# Designing a minibinder against a DUF222 domain-containing protein

The target is a DUF222 domain-containing protein from a Chloroflexota bacterium.

Target sequence: MADGLEKLEAAAQDFRREADFDFVDPKRLAAVIDGLQGDLCKVLDRGRQRGDYQLARLSPASWAARTCAMSRHSAADRLCVGMHLDSMPETSAALANGEIGYQAASALCHLRDQLGDRWQPDNEAEMVGYARRFSLEHFHACCRHARHVADPDGFDKDCAQDFERRWLNVDPMLDGMHSVDGVLDPVTGAAFRTALDSLAVWRGPEDTRNHGRGWPTPWPSCSTTT

Starting binder: MSKDEVFGNFFPFLDNVKDSKLIDAAFDLLYAAFNLDYVEKILKIRKENGDDDDKETKNLKLEEKARERRFEKAERRFERVLEEVEEEEEEE

Predicted structure:
Amino acid sequence: MADGLEKLEAAAQDFRREADFDFVDPKRLAAVIDGLQGDLCKVLDRGRQRGDYQLARLSPASWAARTCAMSRHSAADRLCVGMHLDSMPETSAALANGEIGYQAASALCHLRDQLGDRWQPDNEAEMVGYARRFSLEHFHACCRHARHVADPDGFDKDCAQDFERRWLNVDPMLDGMHSVDGVLDPVTGAAFRTALDSLAVWRGPEDTRNHGRGWPTPWPSCSTTT
Amino acid sequence: MSKDEVFGNFFPFLDNVKDSKLIDAAFDLLYAAFNLDYVEKILKIRKENGDDDDKETKNLKLEEKARERRFEKAERRFERVLEEVEEEEEEE
């Protein structure tokens, strides 16, 4: 019955007209958005199962990206999540109820996908518990650890692939600025960070309290390790 | 405590702890364990491929030692925080 989506659309329009954004709780709004993101993942998986990408003559990820006006990378993520949510009832419920955010649910679905036959049903309840308790950064560490414990050979293979895919470009630009672009493995990245930290000593008092800006985000960068 | 003992005990530890300082110390220790583990695995792969005598391998061995020291520091900090939390609980 298409009226459910029509009701949602009408409610969203009412919200836009009537809300005073000075008084909207961002936590509650984010939870609604993230729950709907999970619903979109399920819709995309149904379309994938029907073969809608074949009718469009596209890969599943390209079809989803075009359909939803998102990057191919984001579309692949939604497809992965959609493929697993129906078999992950605790994750699905926690996402729908606003107990966890979309990024945590996605990390768990990707862990499920990576583990394949190594996935144990009891893993879901434990991991959802961690997603409720911890920051997203800490939860990502839990997922990485769970992969390491359950699939050490696959974990090692990913490490070797990361090491082989490292690259770095530093290009001067017309205005005298330099663009820096690349992917570094954890070892090369750590050495690079150490070198940049040595240079940033004259900037240290201004930057050291901001981990994302002082080192891993604008420069120097690497708060996440894959 | 060894890197492998950290990995083996991490989830059981989290299931029994509520103190946020101790939880943060545990995650810092896990990160240090992963960073050390990564270098050890890359050095193992390079040895198996016969690349174990070049300049990159020497740099990796120096990095391994640095990461061992960081892991030991994180482990000592974790133990200190654990003792502090246990003392606070006993005083209550």

All structures and binding outcomes here are computed, not measured.

## Leu30→Thr/Ile45→Leu/Glu63→Asp

Binding after these replacements is predicted to be weaker than for the starting binder, our first running best. In binder helix 2, Leu30 rests against the target's His145 and Ile45 against its Ala160, whereas Thr30 and Leu45 only graze them. Position 63 makes no lasting contact either way. Poorer packing is a likely cause, but no one replacement can be blamed.

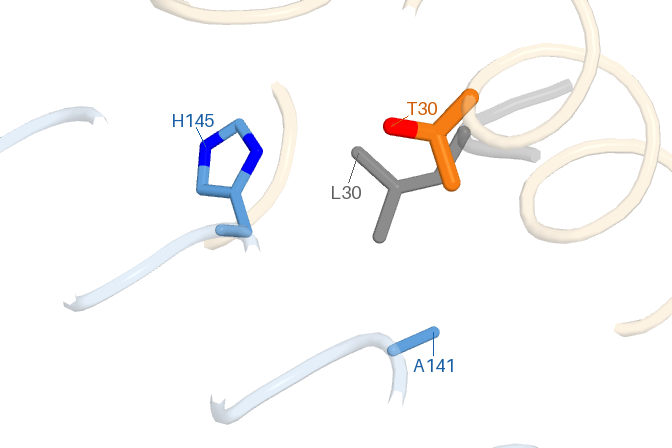
Leu30→Thr near target Ala141 and His145, with the old side chain gray, the new one orange and target residues blue. Each close-up shows one of several predicted models, with close polar atoms joined by dashes; the text goes by what most predictions agree on, which may be fewer bonds.

## Phe11→Trp/Leu30→Tyr/Val39→Ser

With these in place, the binder is expected to bind worse. Trp11, in helix 1, keeps the phenylalanine's contacts with target Tyr130, Cys142, His145 and Ala146 and adds Met127. Tyr30 also reaches target Ala141, while Ser39 just brushes Val187. However, binder Leu14 and Phe34 both lose packing, so the larger rings may be displacing their neighbors.

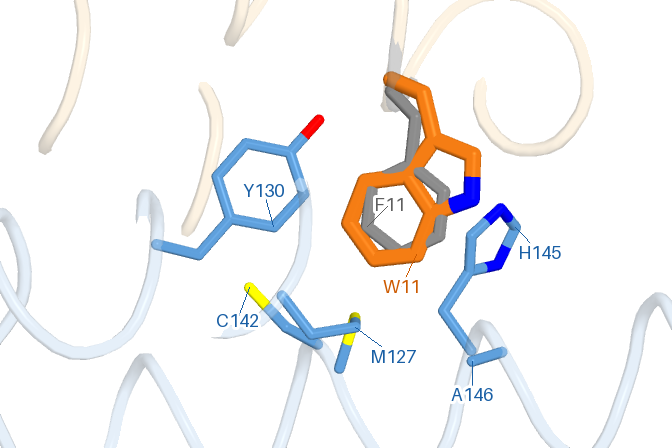
Phe11→Trp among target Met127, Tyr130, Cys142, His145 and Ala146.

## Phe10→His/Phe27→Thr/Phe34→Tyr

The binder's predicted hold on the target loosens greatly. In the running best, Phe10 lies against target His145, Phe27 covers Phe134, His138, Ala141 and Cys142, and Phe34 meets Arg144, His145, His148 and Phe155. Every replacement adds polarity, and threonine also removes much of the bulk. The variant has no reliable placement, so its contacts cannot tell us which matters most.

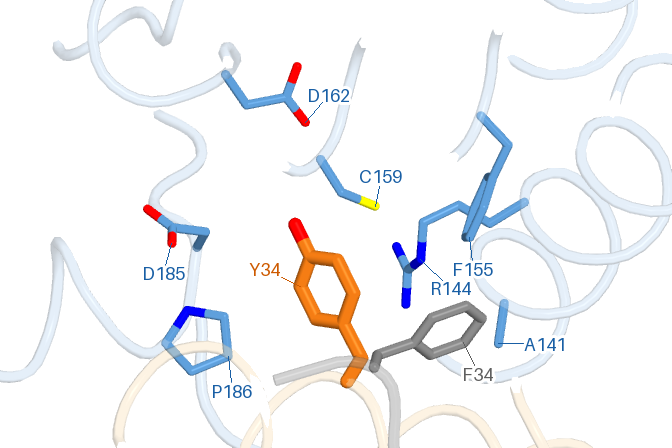
Phe34→Tyr near target Ala141, Arg144 and Phe155.

## Leu14→Val/Asp15→Asn/Ile23→Val

Once these are introduced, the modelled affinity is about the same. Val14 loses the leucine's packing on target Tyr130 but keeps Phe134 and the backbone hydrogen bond to Arg133. Asn15 retains the hydrogen bond to Tyr130, packs against that ring and also bonds to target Glu126, which may compensate. Val23 still reaches target Phe134.

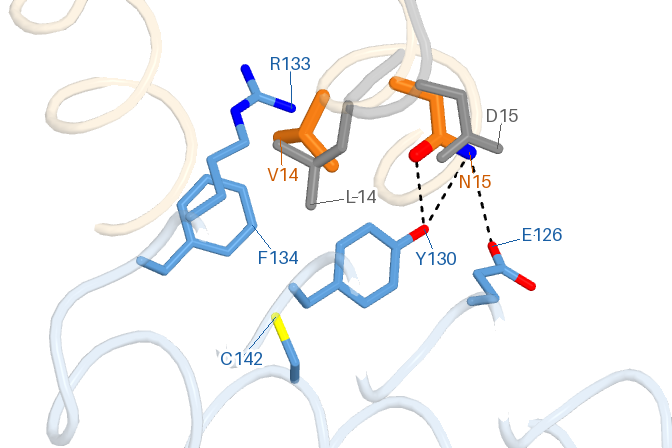
Leu14→Val/Asp15→Asn beside target Glu126, Tyr130, Arg133 and Phe134.

## Phe10→His/Tyr38→Trp/Glu56→Pro

Predicted binding after these replacements is far weaker, and the binder cannot be placed with confidence. Tyr38 normally sits on target Cys159 and Pro186, where tryptophan may be too large, and proline could disturb binder helix 3. Phe10→His appears in both variants that fail to settle so far, which makes it a suspect without isolating it.

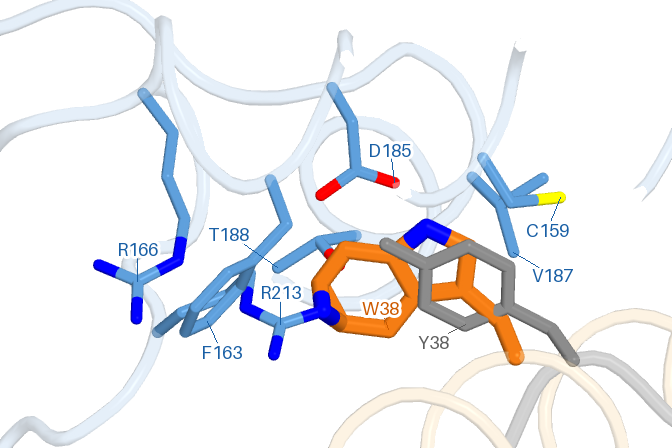
Tyr38→Trp near target Cys159, Phe163, Asp185 and Val187.

## Phe11→Leu/Val39→Leu/Arg67→Glu

With this set, the binder is expected to bind about as well as the running best. Leu11 keeps target Tyr130 and His145 but no longer reaches Cys142 or Ala146. Leu39 gains packing on target Val187, and position 67 stays peripheral. A smaller hydrophobic residue seems tolerable at 11, although gains elsewhere could hide a cost.

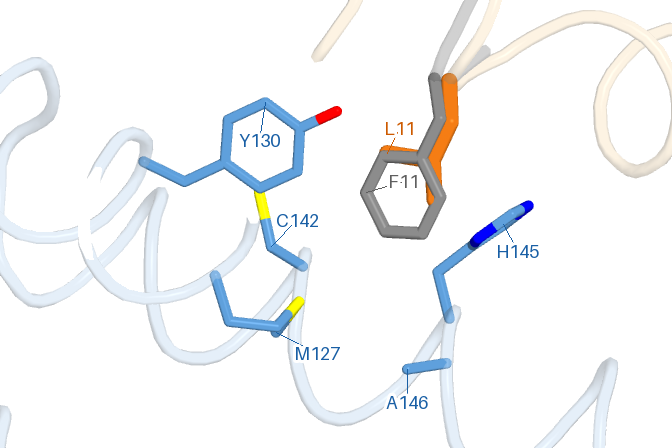
Phe11→Leu among target Tyr130, Cys142, His145 and Ala146.

## Phe11→Arg/Leu14→Thr/Leu60→His

The modelled hold loosens sharply. Arg11 gives up the phenylalanine's whole pocket for a salt bridge with target Glu126. Thr14 keeps its backbone bond to target Arg133 but loses Tyr130 and Phe134, while His60 still touches Val187. Binder Arg46 also ends up near the like-charged target Arg166. The salt bridge apparently cannot repay so much lost hydrophobic packing.

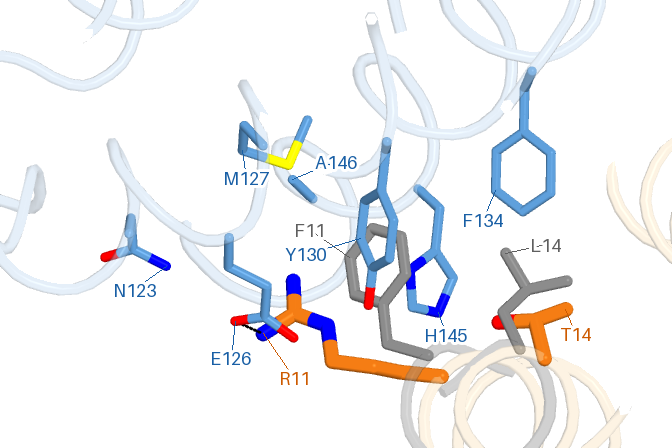
Phe11→Arg/Leu14→Thr near target Glu126, Tyr130, Phe134 and His145.

## Phe7→Leu

Once Phe7→Leu is introduced, the design becomes a weaker binder in the prediction. Leucine preserves the packing and backbone hydrogen bond with target His145 but misses His148. Hydrogen bonds from binder Leu14 to target Arg133 and binder Asp24 to target His138 also disappear. The aromatic ring probably helps seat helix 1 by spanning both His145 and His148.

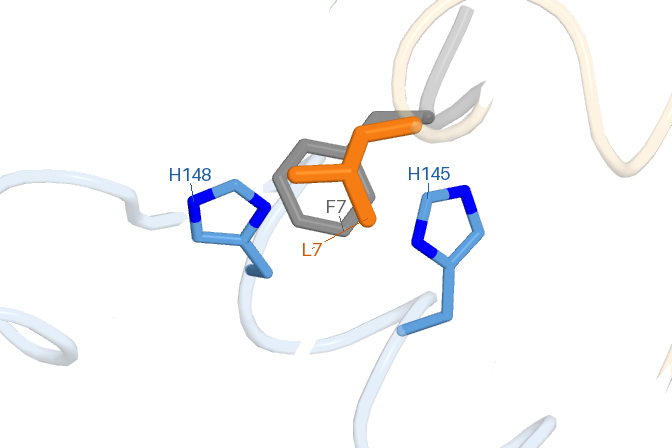
Phe7→Leu beside target His145 and His148.

## Glu56→Leu

Binding after Glu56→Leu is computed to be about the same. The glutamate in helix 3 only skims target Phe163, whereas leucine packs against it. Binder Leu60 also moves from target Val187 to Phe163. Leucine suits an aromatic neighbor, but this rearrangement brings no clear benefit.

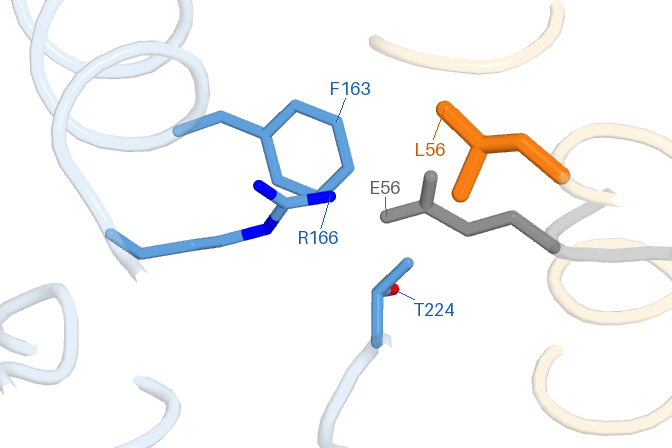
Glu56→Leu near target Phe163 and Arg166.

## Val17→Glu

With Val17→Glu in place, the binder is predicted to bind much as before. This loop residue makes a backbone hydrogen bond to target Arg133, and glutamate keeps it without forming a salt bridge. That probably explains why such a different side chain is tolerated.

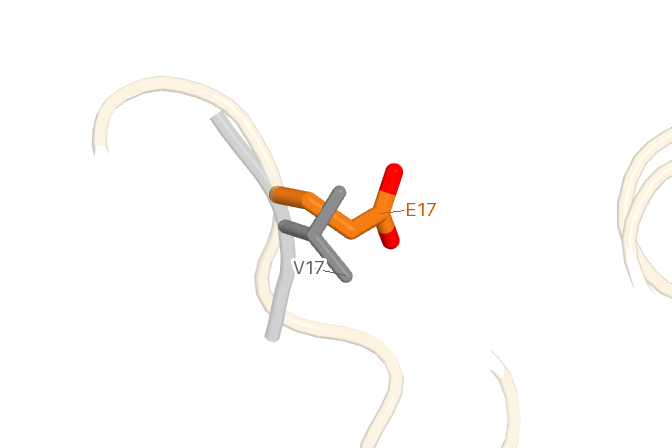
Val17→Glu, with no target residue close enough to be drawn.

## Leu30→Lys

With Leu30→Lys, the predicted hold loosens. Lysine still lies against target His145, but binder Phe7 loses its packing on that histidine, binder Phe34 loses target Arg144, and the bond from binder Asp24 to target His138 goes. Threonine and tyrosine at 30 also appear in variants predicted to be weaker, suggesting that this spot prefers leucine's nonpolar shape.

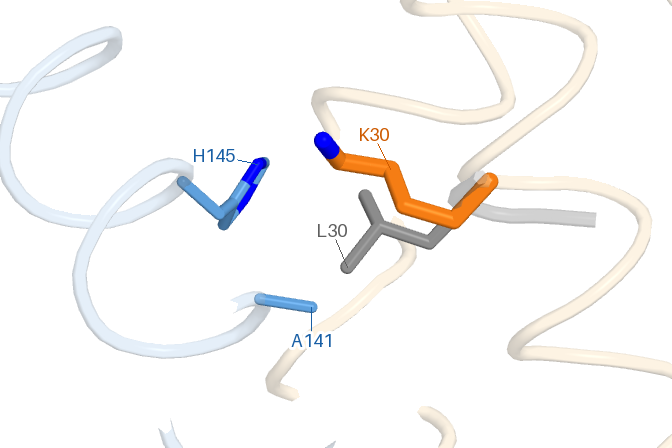
Leu30→Lys beside target Ala141 and His145.

## Phe34→Asp

Once Phe34→Asp is introduced, the design becomes a tighter binder in the model. Aspartate gives up the ring's packing on target His145, His148 and Phe155, but stays against Arg144 and forms a salt bridge with it. Binder Leu60 gains target Phe163, while binder Asp24 loses its bond to His138. Pairing with the arginine's charge seems to be worth more than covering it with a ring. This variant becomes the running best, and Asp34 is carried forward.

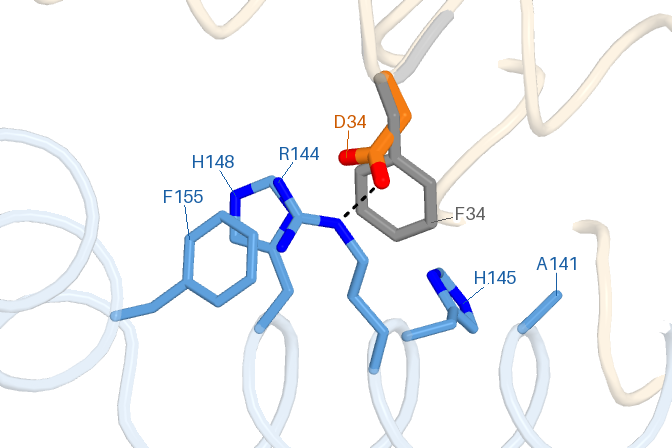
Phe34→Asp near target Arg144, His145, His148 and Phe155.

## Phe11→Asp

Binding after Phe11→Asp is predicted to be weaker than for the new running best. Aspartate loses the packing on target Tyr130, Cys142, His145 and Ala146 and sits near the negatively charged Glu126. A new hydrogen bond from binder Tyr31 to target His138 does not make up for it. The same replacement that suits position 34 here appears to empty a pocket and add repulsion.

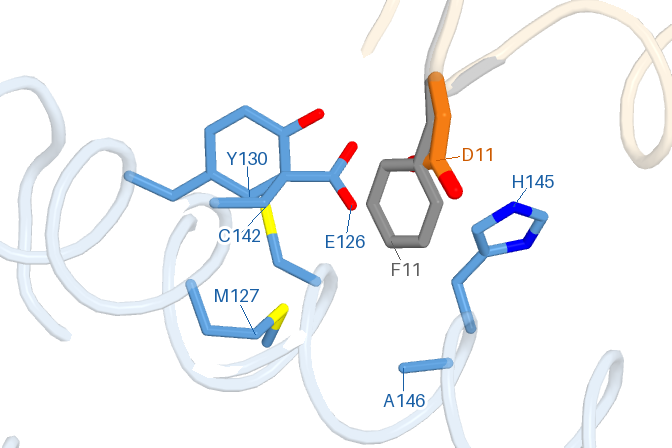
Phe11→Asp near target Glu126, Tyr130, Cys142 and His145.

## Asp37→His/Lys41→Val/Arg70→Asn

With these in place, the binder is expected to bind better. Asp37 hardly reaches target His148 and Phe155, but His37 packs on both and hydrogen-bonds to Asp156. Val41 stays against Asp156, giving up the lysine's salt bridge there and its hydrogen bond to His148. Binder Ile42 gains target Ala160, and position 70 has no stable contact before or after.

His37 may be covering the surface that Phe34 left open, though it is not tested alone. All three replacements join Asp34 in the running best.

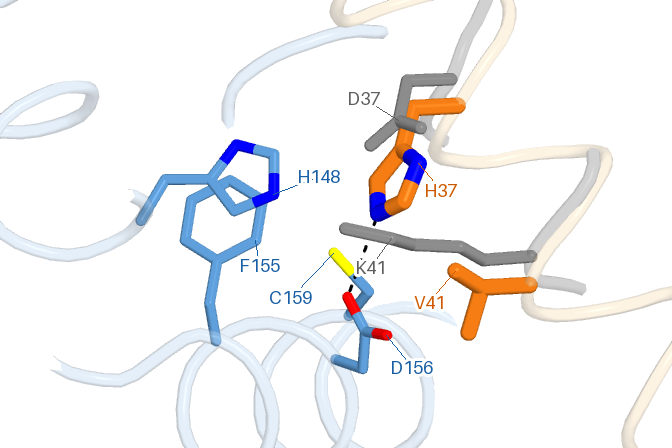
Asp37→His/Lys41→Val beside target His148, Phe155 and Asp156.

## Arg67→Asp

With Arg67→Asp, the computed hold is essentially unchanged. The arginine in helix 3 only brushes target Val187 and Thr188, and aspartate makes no lasting contact. Reversing a charge this far out seems to matter little.

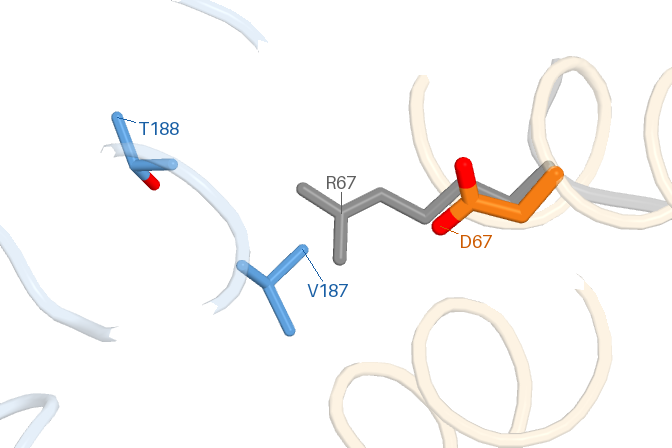
Arg67→Asp near target Val187 and Thr188.

## Leu14→Ile

Once Leu14→Ile is introduced, the binder is predicted to be about as tight as before. Isoleucine preserves the packing on target Tyr130 and Phe134 and the backbone bond to Arg133, and binder Asp15 picks up packing on Tyr130. Either branching pattern appears to fit between these rings.

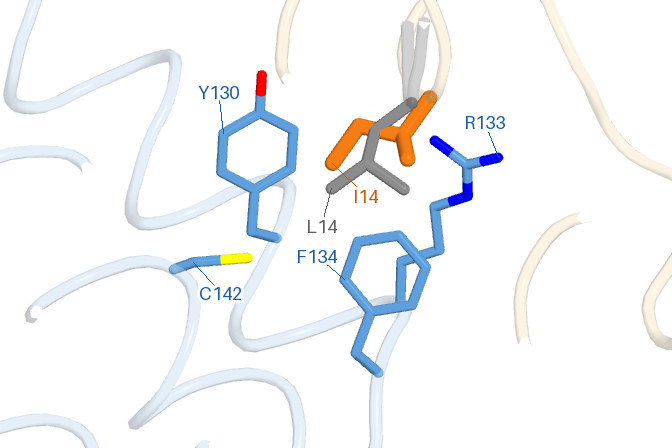
Leu14→Ile beside target Tyr130, Arg133 and Phe134.

## Ile42→Val

Modelled binding after Ile42→Val stays about level. The shorter side chain in helix 2 loses target Ala160 but keeps Phe163, so the Ala160 contact probably contributes little.

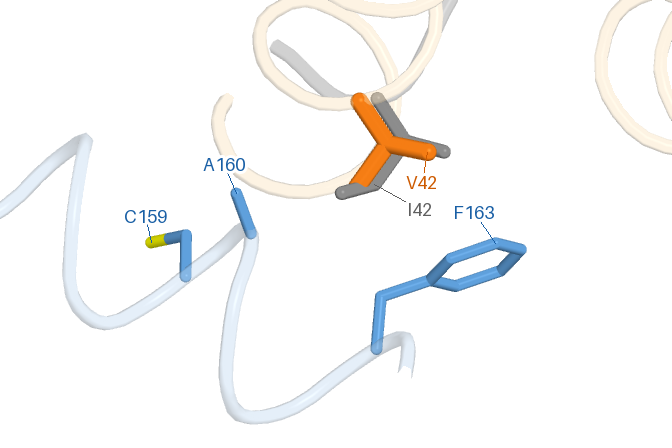
Ile42→Val near target Ala160 and Phe163.

## Asn16→Ala/Val39→Ile/Arg67→Asp

With these in place, the binder is expected to bind roughly as well as the running best. None of the new side chains makes a stable target contact, and of the old ones only Arg67 even grazes the surface. Binder Tyr38 trades a hydrogen bond to the backbone of target Phe163 for one to Asp185 and gains packing on Val187, apparently an even exchange.

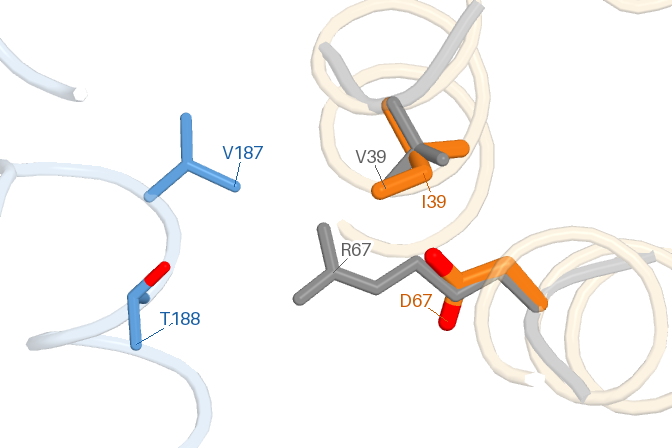
Val39→Ile/Arg67→Asp near target Val187 and Thr188.

## What the predictions favor

The overall best design carries Phe34→Asp/Asp37→His/Lys41→Val/Arg70→Asn. It is predicted to bind far better than the start, with a confidently modelled interface.

Final binder: MSKDEVFGNFFPFLDNVKDSKLIDAAFDLLYAADNLHYVEVILKIRKENGDDDDKETKNLKLEEKARERNFEKAERRFERVLEEVEEEEEEE

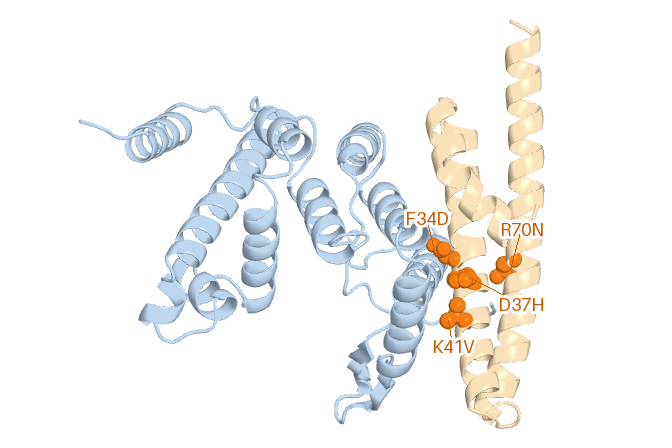
The final complex, with the target pale blue, the binder pale orange and side chains that differ from the start shown as orange spheres.

The predictions favor hydrophobic coverage of the target surface running from Tyr130 and Phe134 to His145 and His148. On the binder, that means an aromatic ring at 7, phenylalanine or possibly leucine at 11, leucine or isoleucine at 14, and leucine at 30. Phe10 and Phe27 belong to this patch and are safest kept, although neither is replaced alone.

Further along helix 2, the favored chemistry turns polar: aspartate at 34 to pair with target Arg144, and histidine at 37, tested only alongside Val41 and Asn70, to meet His148, Phe155 and Asp156. Beyond that, binder Tyr38, Ile42, Glu56 and Leu60 gather around target Phe163, with Glu56 forming a salt bridge to Arg166 in the final model. Valine serves about as well at 42, and positions 16, 17, 39 and 67 look permissive.

The predictions argue against charge at binder positions 11 and 30 and against trading the ring at 7 for leucine. With less certainty, they also disfavor larger rings at 11 and 30 together, and histidine at 10.